# Recognition of SarZ by a helical minibinder

The starting design is an 85-residue minibinder that sets its second and third helices against SarZ, a bacterial HTH-type transcriptional regulator. All structures and binding effects described here are computed, not measured.

Target sequence: MSEIPNKKMQLLGAWYAKLQRISNNLNGISQKHELSFEQFLVLEQIIEEDRNSPSELAIFFKTSMPAVSRKLNILQAKKLIHKIRGEQEDQRLMWVTVTPEGNDIYEAIKHELLMWGDEIDIKELNLMADVNHYLSQINHQEQPLNQV

Starting binder sequence: HPTFAEQFEEVVQAGIAKVRAESKGMNYKERSDFNSKVQFPVSESLEAFADQLEAQGGDPEEEAEIDAIMERFEKFLEEELAKAQ

In silico complex, binder last:
Amino acid sequence: MSEIPNKKMQLLGAWYAKLQRISNNLNGISQKHELSFEQFLVLEQIIEEDRNSPSELAIFFKTSMPAVSRKLNILQAKKLIHKIRGEQEDQRLMWVTVTPEGNDIYEAIKHELLMWGDEIDIKELNLMADVNHYLSQINHQEQPLNQV
Amino acid sequence: HPTFAEQFEEVVQAGIAKVRAESKGMNYKERSDFNSKVQFPVSESLEAFADQLEAQGGDPEEEAEIDAIMERFEKFLEEELAKAQ
Repeated sequence: MSEIPNKKMQLLGAWYAKLQRISNNLNGISQKHELSFEQFLVLEQIIEEDRNSPSELAIFFKTSMPAVSRKLNILQAKKLIHKIRGEQEDQRLMWVTVTPEGNDIYEAIKHELLMWGDEIDIKELNLMADVNHYLSQINHQEQPLNQV
Repeated sequence: HPTFAEQFEEVVQAGIAKVRAESKGMNYKERSDFNSKVQFPVSESLEAFADQLEAQGGDPEEEAEIDAIMERFEKFLEEELAKAQ
């Protein structure tokens, strides 16, 4: 029987297990400050990448603008962001700013993540980024496999 | 049987009633903190109803309705906070 399909499944399984361990650590660090890692990433994208609109965030997170807006509601309820609305007759014009409390929590989590990242070889992080990019392209390409 | 939007409207109305009944006499910081405590479970309820709608195949009109109800609630909270000034 072909070895290549079995090896492919073994590599995907090992990759999945490593991602789960990393995700657990990222969330564990973020949860010390009562955030999920995804919520931390929202703050990072606003602070560091200047993505302060639901449309920009939806593109980054690969989700819908309403789903992003609902996630922003949670951060606002925690007083970590403020929603700013533009013209009153057109409420589609909305963006967010990070509060001083939100920035302080972002910096605290970022500091701990960087300290944890010092325990990980930068070469491993680069390899993981290459694999994530490759797998993202597979998920967006719904092409038939040569063998089913 | 009530729709998810009707159920969420009841959640929001309970939040409005709580703010009106319990925030009198609070200064700005106290109102801000209290509004946050009321808003958080309402926002979680919104996400739960949105998730249930998606699991049932989605309903863009009802999803828009629950989002609009939340937006009106947020506006209510902003107006209540402004009264502490």

Binder helix 2 lies along a target helix, with L46 and A50 against target R70, and Q39, F40 and S43 covering target N73, I74, A77 and K78. Binder S32, D33 and S36 meet K79 in the adjoining target loop. From helix 3, binder D67 forms a salt bridge with target R70, while E71, E74 and E78 face a target strand bearing K83 and R85.

Each design alters the parent, meaning the best design so far, and is compared with it. All substitutions are in the binder.

## Design 1: S43A

Binder S43, in helix 2, rests against target N73 and I74. The model says S43A weakens the interface, and the parent stays. The variant cannot be placed reliably on the target, so no contacts are available to explain the cost of removing the hydroxyl from this parent.

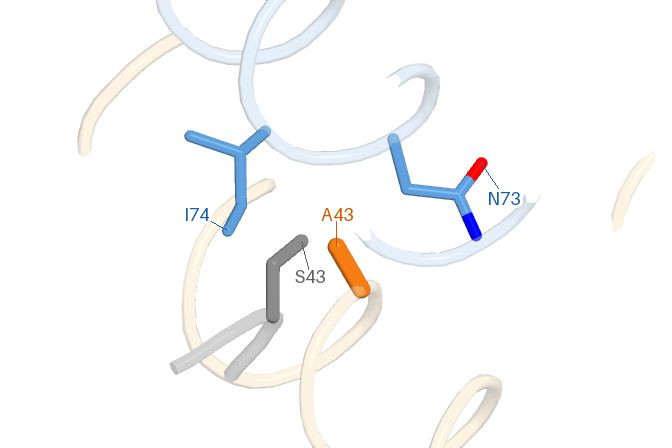
S43A beside target N73 and I74, with the old side chain in gray, the new one in orange and target residues in blue. Throughout, dashed lines are the polar contacts of just the one model drawn; the discussion ignores those that don't recur across predictions.

## Design 2: F40M

The ring of binder F40, in helix 2, lies against target I74, A77 and K78. In the prediction, the F40M variant looks like an improvement, and it becomes the parent. Methionine touches the same residues, so the gain may come from a flexible nonpolar chain fitting this surface better than a rigid ring.

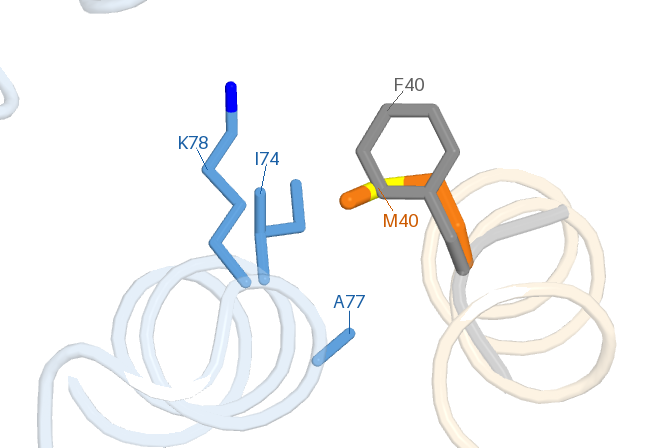
F40M with target I74, A77 and K78.

## Design 3: L46E

Binder L46 sets a hydrocarbon side chain from helix 2 against target R70. When L46E is introduced, the modelled complex is tighter, and the substitution is carried forward with F40M. Glutamate still leans on R70 and adds a hydrogen bond to target N73, while binder E63 gains a salt bridge to R70. A long acidic side chain probably suits this polar, positive patch better than leucine does.

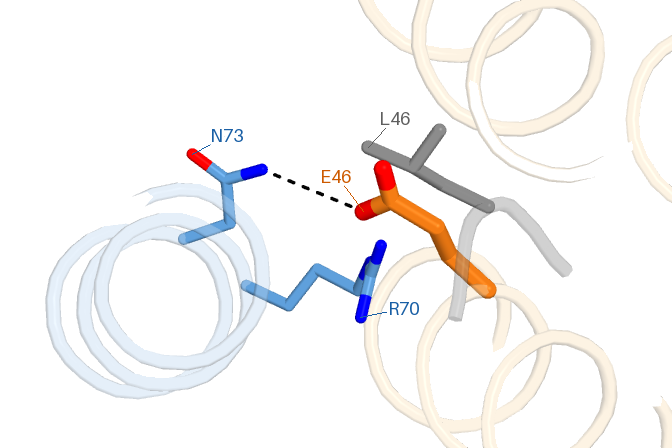
L46E with target R70 and N73.

## Design 4: Q39I

Binder Q39, in helix 2, touches target A77. For binding to the target, Q39I is predicted to be detrimental, and it is dropped. Isoleucine keeps the A77 contact, but binder S32 and S36 lose their hydrogen bonds to target K79 and the A77 backbone, and binder S43 parts from target N73. The branched side chain may nudge the helix out of position.

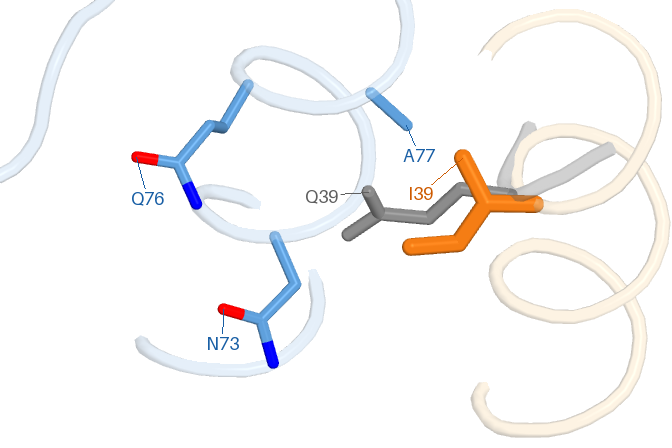
Q39I with target N73, Q76 and A77.

## Design 5: E63Y

Binder E63, in helix 3, lies against target R70 and pairs with its charge. The predicted affinity with E63Y trails far behind that of the parent, which is retained. The model finds no dependable arrangement for the complex. Losing the salt bridge and having to accommodate a bulky ring could both contribute.

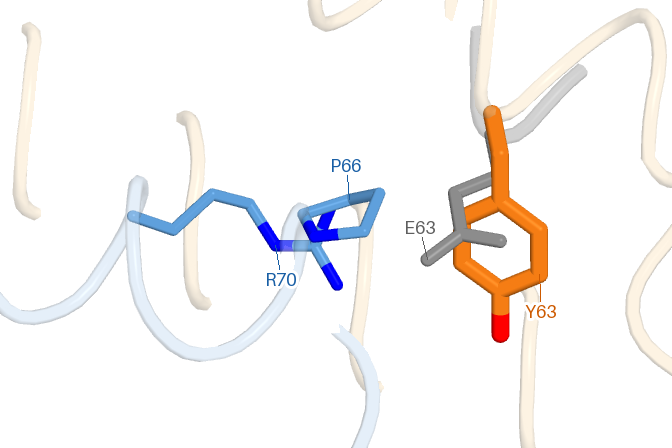
E63Y with target P66 and R70.

## Design 6: D67N

A turn further along helix 3, binder D67 also forms a salt bridge with target R70. With D67N, computed binding shows no clear movement either way, and the parent stays. Asparagine hydrogen-bonds to R70 and to the backbone of target P66, and both it and binder E63 now touch that proline. These contacts plausibly make up for the lost charge pairing.

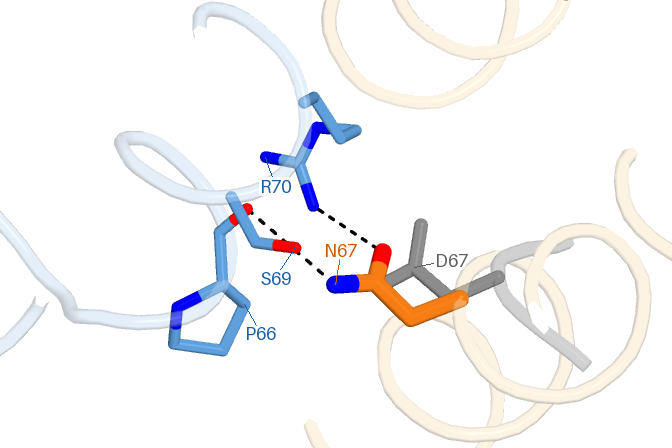
D67N with target P66, S69 and R70.

## Design 7: E74R

Binder E74 reaches from helix 3 to form a salt bridge with K83 on the target strand. The model says E74R leaves the interface about as strong as before, and it is not adopted. Arginine puts a positive charge near K83, binder S36 loses its hydrogen bond to target A77, and binder S43 and E46 lose their contacts with target N73. These seemingly unfavorable changes do not explain the even result.

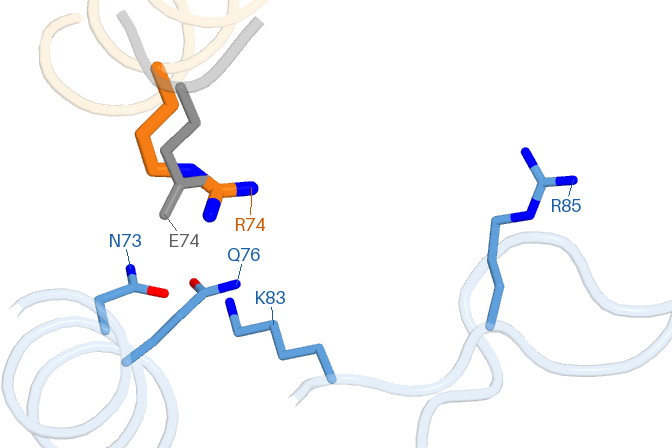
E74R with target N73, Q76, K83 and R85.

## Design 8: E47R

In the parent, binder E47 on helix 2 pairs with target K71 and rests on target I74. As modelled, the E47R variant looks like a large step backward, and glutamate stays. No trustworthy binding geometry emerges. A likely cause is the loss of the salt bridge, made worse by a positive charge close to target K71 and R70.

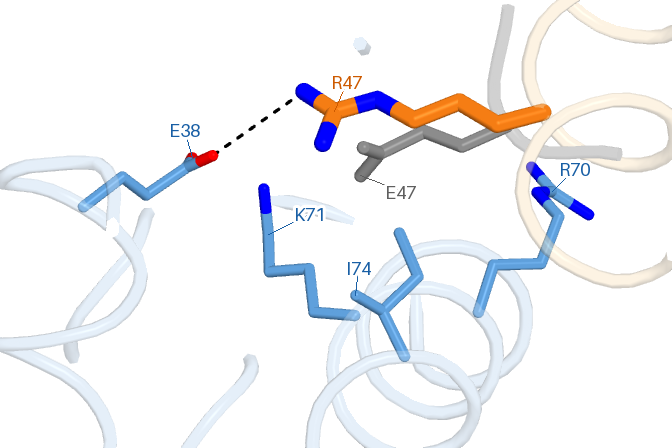
E47R with target E38, R70, K71 and I74.

## Design 9: S32D

Binder S32, early in helix 2, hydrogen-bonds to target K79. When S32D is introduced, the predicted binding is hardly different, so serine remains. Aspartate makes a salt bridge with K79, but binder S43 and E46 disengage from target N73, and binder E74 from target K83. The local gain may be cancelled by these distant losses.

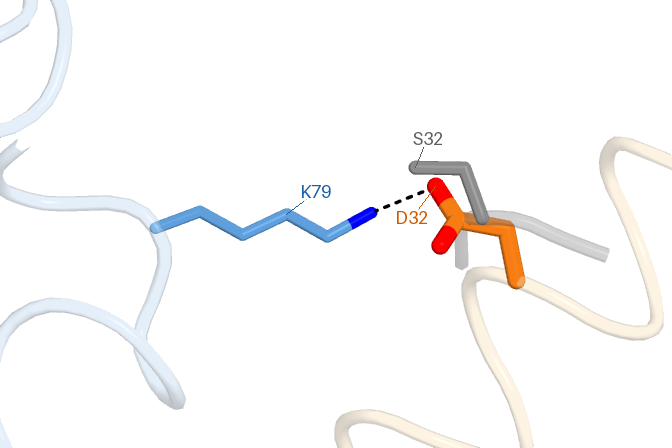
S32D with target K79.

## Design 10: A50E

The methyl group of binder A50, in helix 2, sits against target R70. For binding to the target, A50E is predicted to be strongly detrimental, and it is discarded. The binder's placement becomes uncertain. Although an acid beside arginine seems attractive, there may be room here only for a small residue, and nearby binder acids may repel another carboxylate.

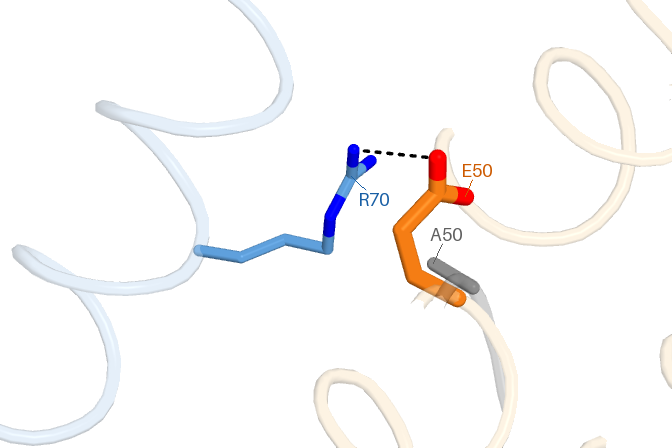
A50E with target R70.

## Design 11: E47Y

This design puts an uncharged ring in place of binder E47, the partner of target K71 and I74. The computed affinity with E47Y falls far short of the parent's, and the parent stands. The model cannot settle on a bound position. Tyrosine and arginine both remove the carboxylate, which suggests that pairing with K71 matters, although both also add bulk.

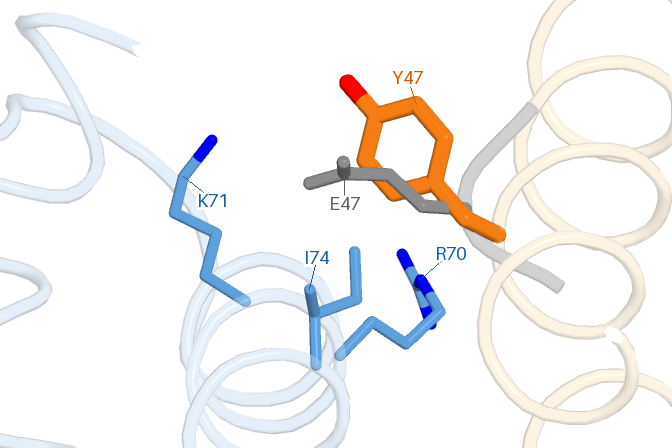
E47Y with target R70, K71 and I74.

## Design 12: E46K

Binder E46 lies along target R70 and hydrogen-bonds to target N73. With E46K, predicted binding moves sharply downward, and glutamate is kept. The modelled complex is too uncertain for its contacts to be read. Lysine is also long and flexible, so the likeliest difficulty is its positive charge beside R70.

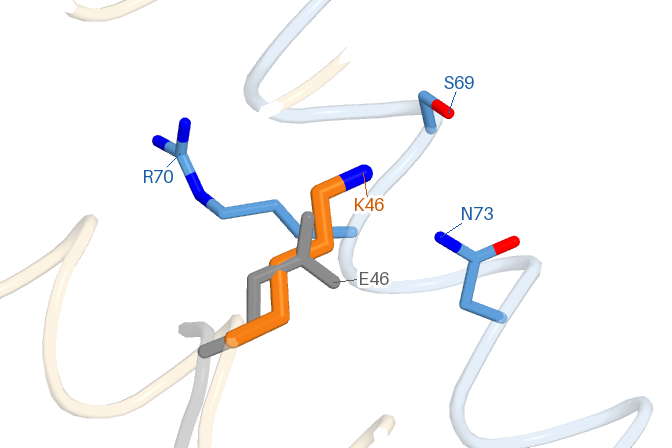
E46K with target S69, R70 and N73.

## Design 13: S43A

Binder S43 still touches target N73 and I74, now in a parent carrying F40M and L46E. The model says S43A greatly strengthens this interface, and the variant becomes the parent. Alanine contacts the same residues. It favors helices and has no hydroxyl to strip of water, which may help once the surrounding interface holds it snugly. The same substitution was unfavorable in design 1, so its value appears to depend on F40M, L46E or both.

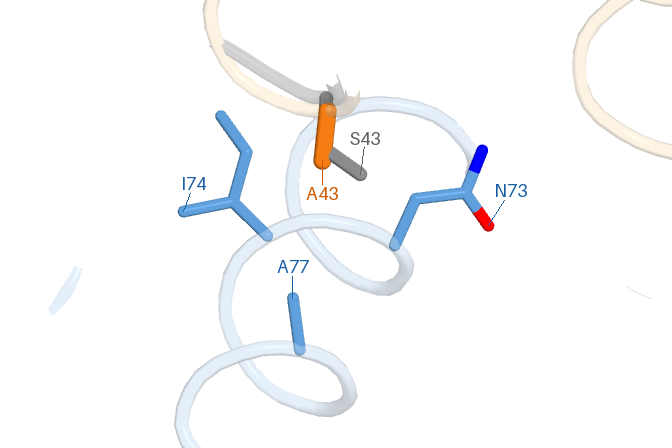
S43A with target N73, I74 and A77.

## Design 14: A43N

Binder A43 now presents a methyl group to target N73 and I74. The A43N variant looks like a major setback in the prediction, and alanine stays. No convincing docked arrangement is found. Asparagine is probably too large or too polar for a place where the binder and target helices come close.

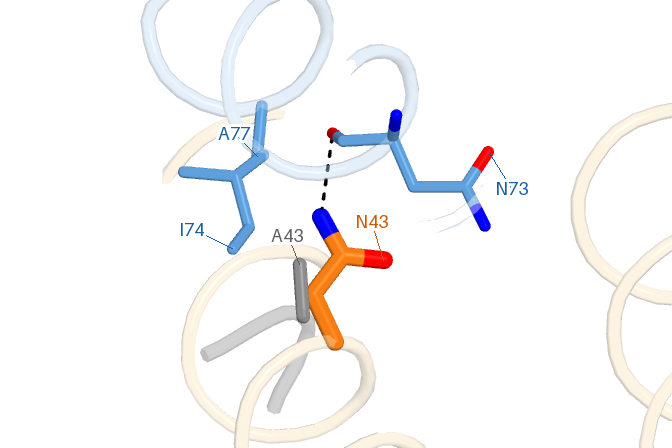
A43N with target N73, I74 and A77.

## Design 15: E44L

Binder E44, in helix 2, touches target I74 and forms a salt bridge with target K78. When E44L is introduced, the computed complex is weaker, and the parent is unchanged. Leucine preserves the I74 contact but cannot pair with K78, suggesting that nonpolar contact alone does not replace the charge.

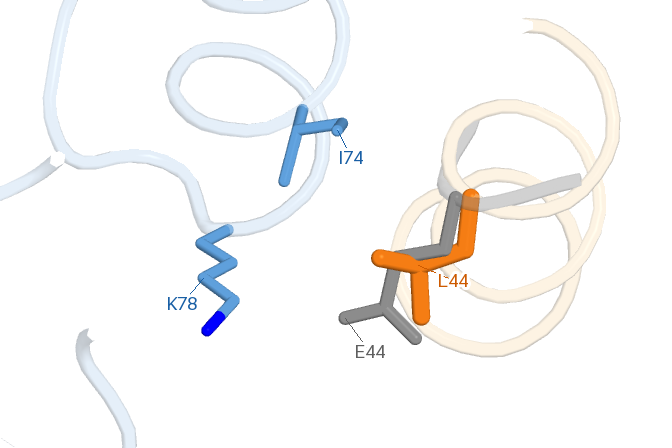
E44L with target I74 and K78.

## Design 16: D33E

Binder D33, in helix 2, forms a salt bridge with K79 in the target loop. For binding to the target, D33E is expected to be roughly neutral, and it is not carried forward. The longer glutamate only grazes K79, so this salt bridge at the edge of the site may contribute little.

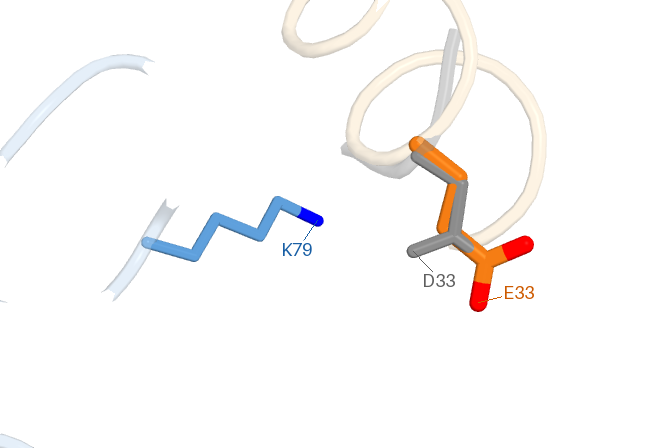
D33E with target K79.

## Design 17: E74N

Here a shorter, neutral amide replaces binder E74, the charge partner of target K83. The modelled affinity with E74N trails that of the parent, so glutamate remains. Asparagine gives up K83 for a hydrogen bond to target N73, and binder E71 gains a salt bridge with target R85. Lost charge alone is a poor explanation, because arginine is tolerated here. Side-chain length or asparagine's weak preference for helices may matter more.

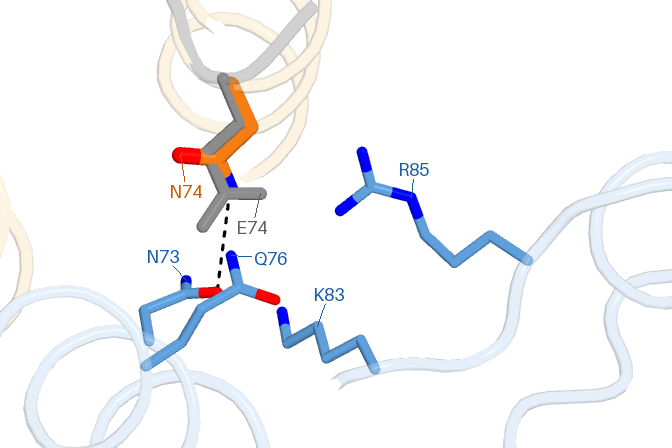
E74N with target N73, Q76, K83 and R85.

## Design 18: E46D

Binder E46, which touches target R70 and hydrogen-bonds to target N73, is shortened by one methylene group. With E46D, the direction of predicted binding is downward, and the parent stays. Aspartate keeps the charge and the R70 contact but lacks the hydrogen bond, which suggests that this position needs reach as well as charge.

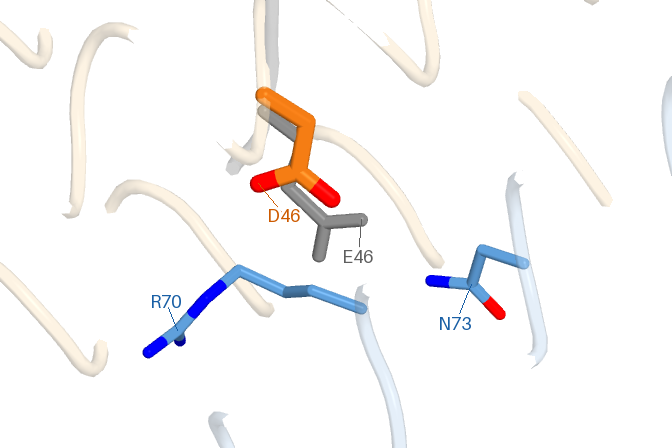
E46D with target R70 and N73.

## The best design

Design 13, carrying F40M, S43A and L46E, ranks highest in the series. It is predicted to bind far better than the starting design, and its interface is modelled with confidence.

Final binder sequence: HPTFAEQFEEVVQAGIAKVRAESKGMNYKERSDFNSKVQMPVAESEEAFADQLEAQGGDPEEEAEIDAIMERFEKFLEEELAKAQ

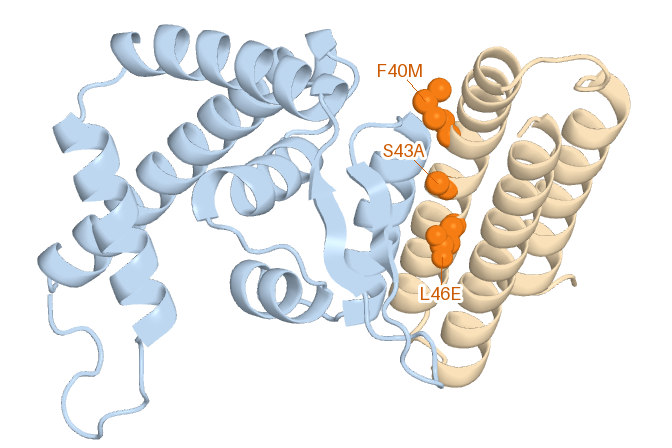
The whole final complex, with the target in pale blue, the binder in pale orange and the side chains that differ from the start as orange spheres.

## What SarZ wants from a binder

The predictions favor a compact nonpolar center bordered by acids. On binder helix 2, methionine is preferred to phenylalanine at position 40, against target A77 and K78. Alanine suits position 50, against target R70, and position 43, against target N73 and I74, although the latter preference appears only in the parent carrying M40 and E46.

Around this center, the predictions favor glutamates matched to the target's basic side chains: binder E44 with K78, E47 with K71, and E46 and E63 with R70. Binder E46 is also long enough to reach target N73. Other positions are more forgiving, accepting serine or aspartate at 32, either acid at 33, aspartate or asparagine at 67, and glutamate or arginine at 74.

The substitutions the predictions disfavor are positive charges at binder positions 46 and 47, tyrosine at 47 or 63, and larger polar residues at 43 and 50. Smaller predicted penalties follow isoleucine at 39, leucine at 44, and the shorter side chains of aspartate at 46 and asparagine at 74. Against this positively charged surface, an acid appears most useful where it has both room to fit and the length to reach a partner.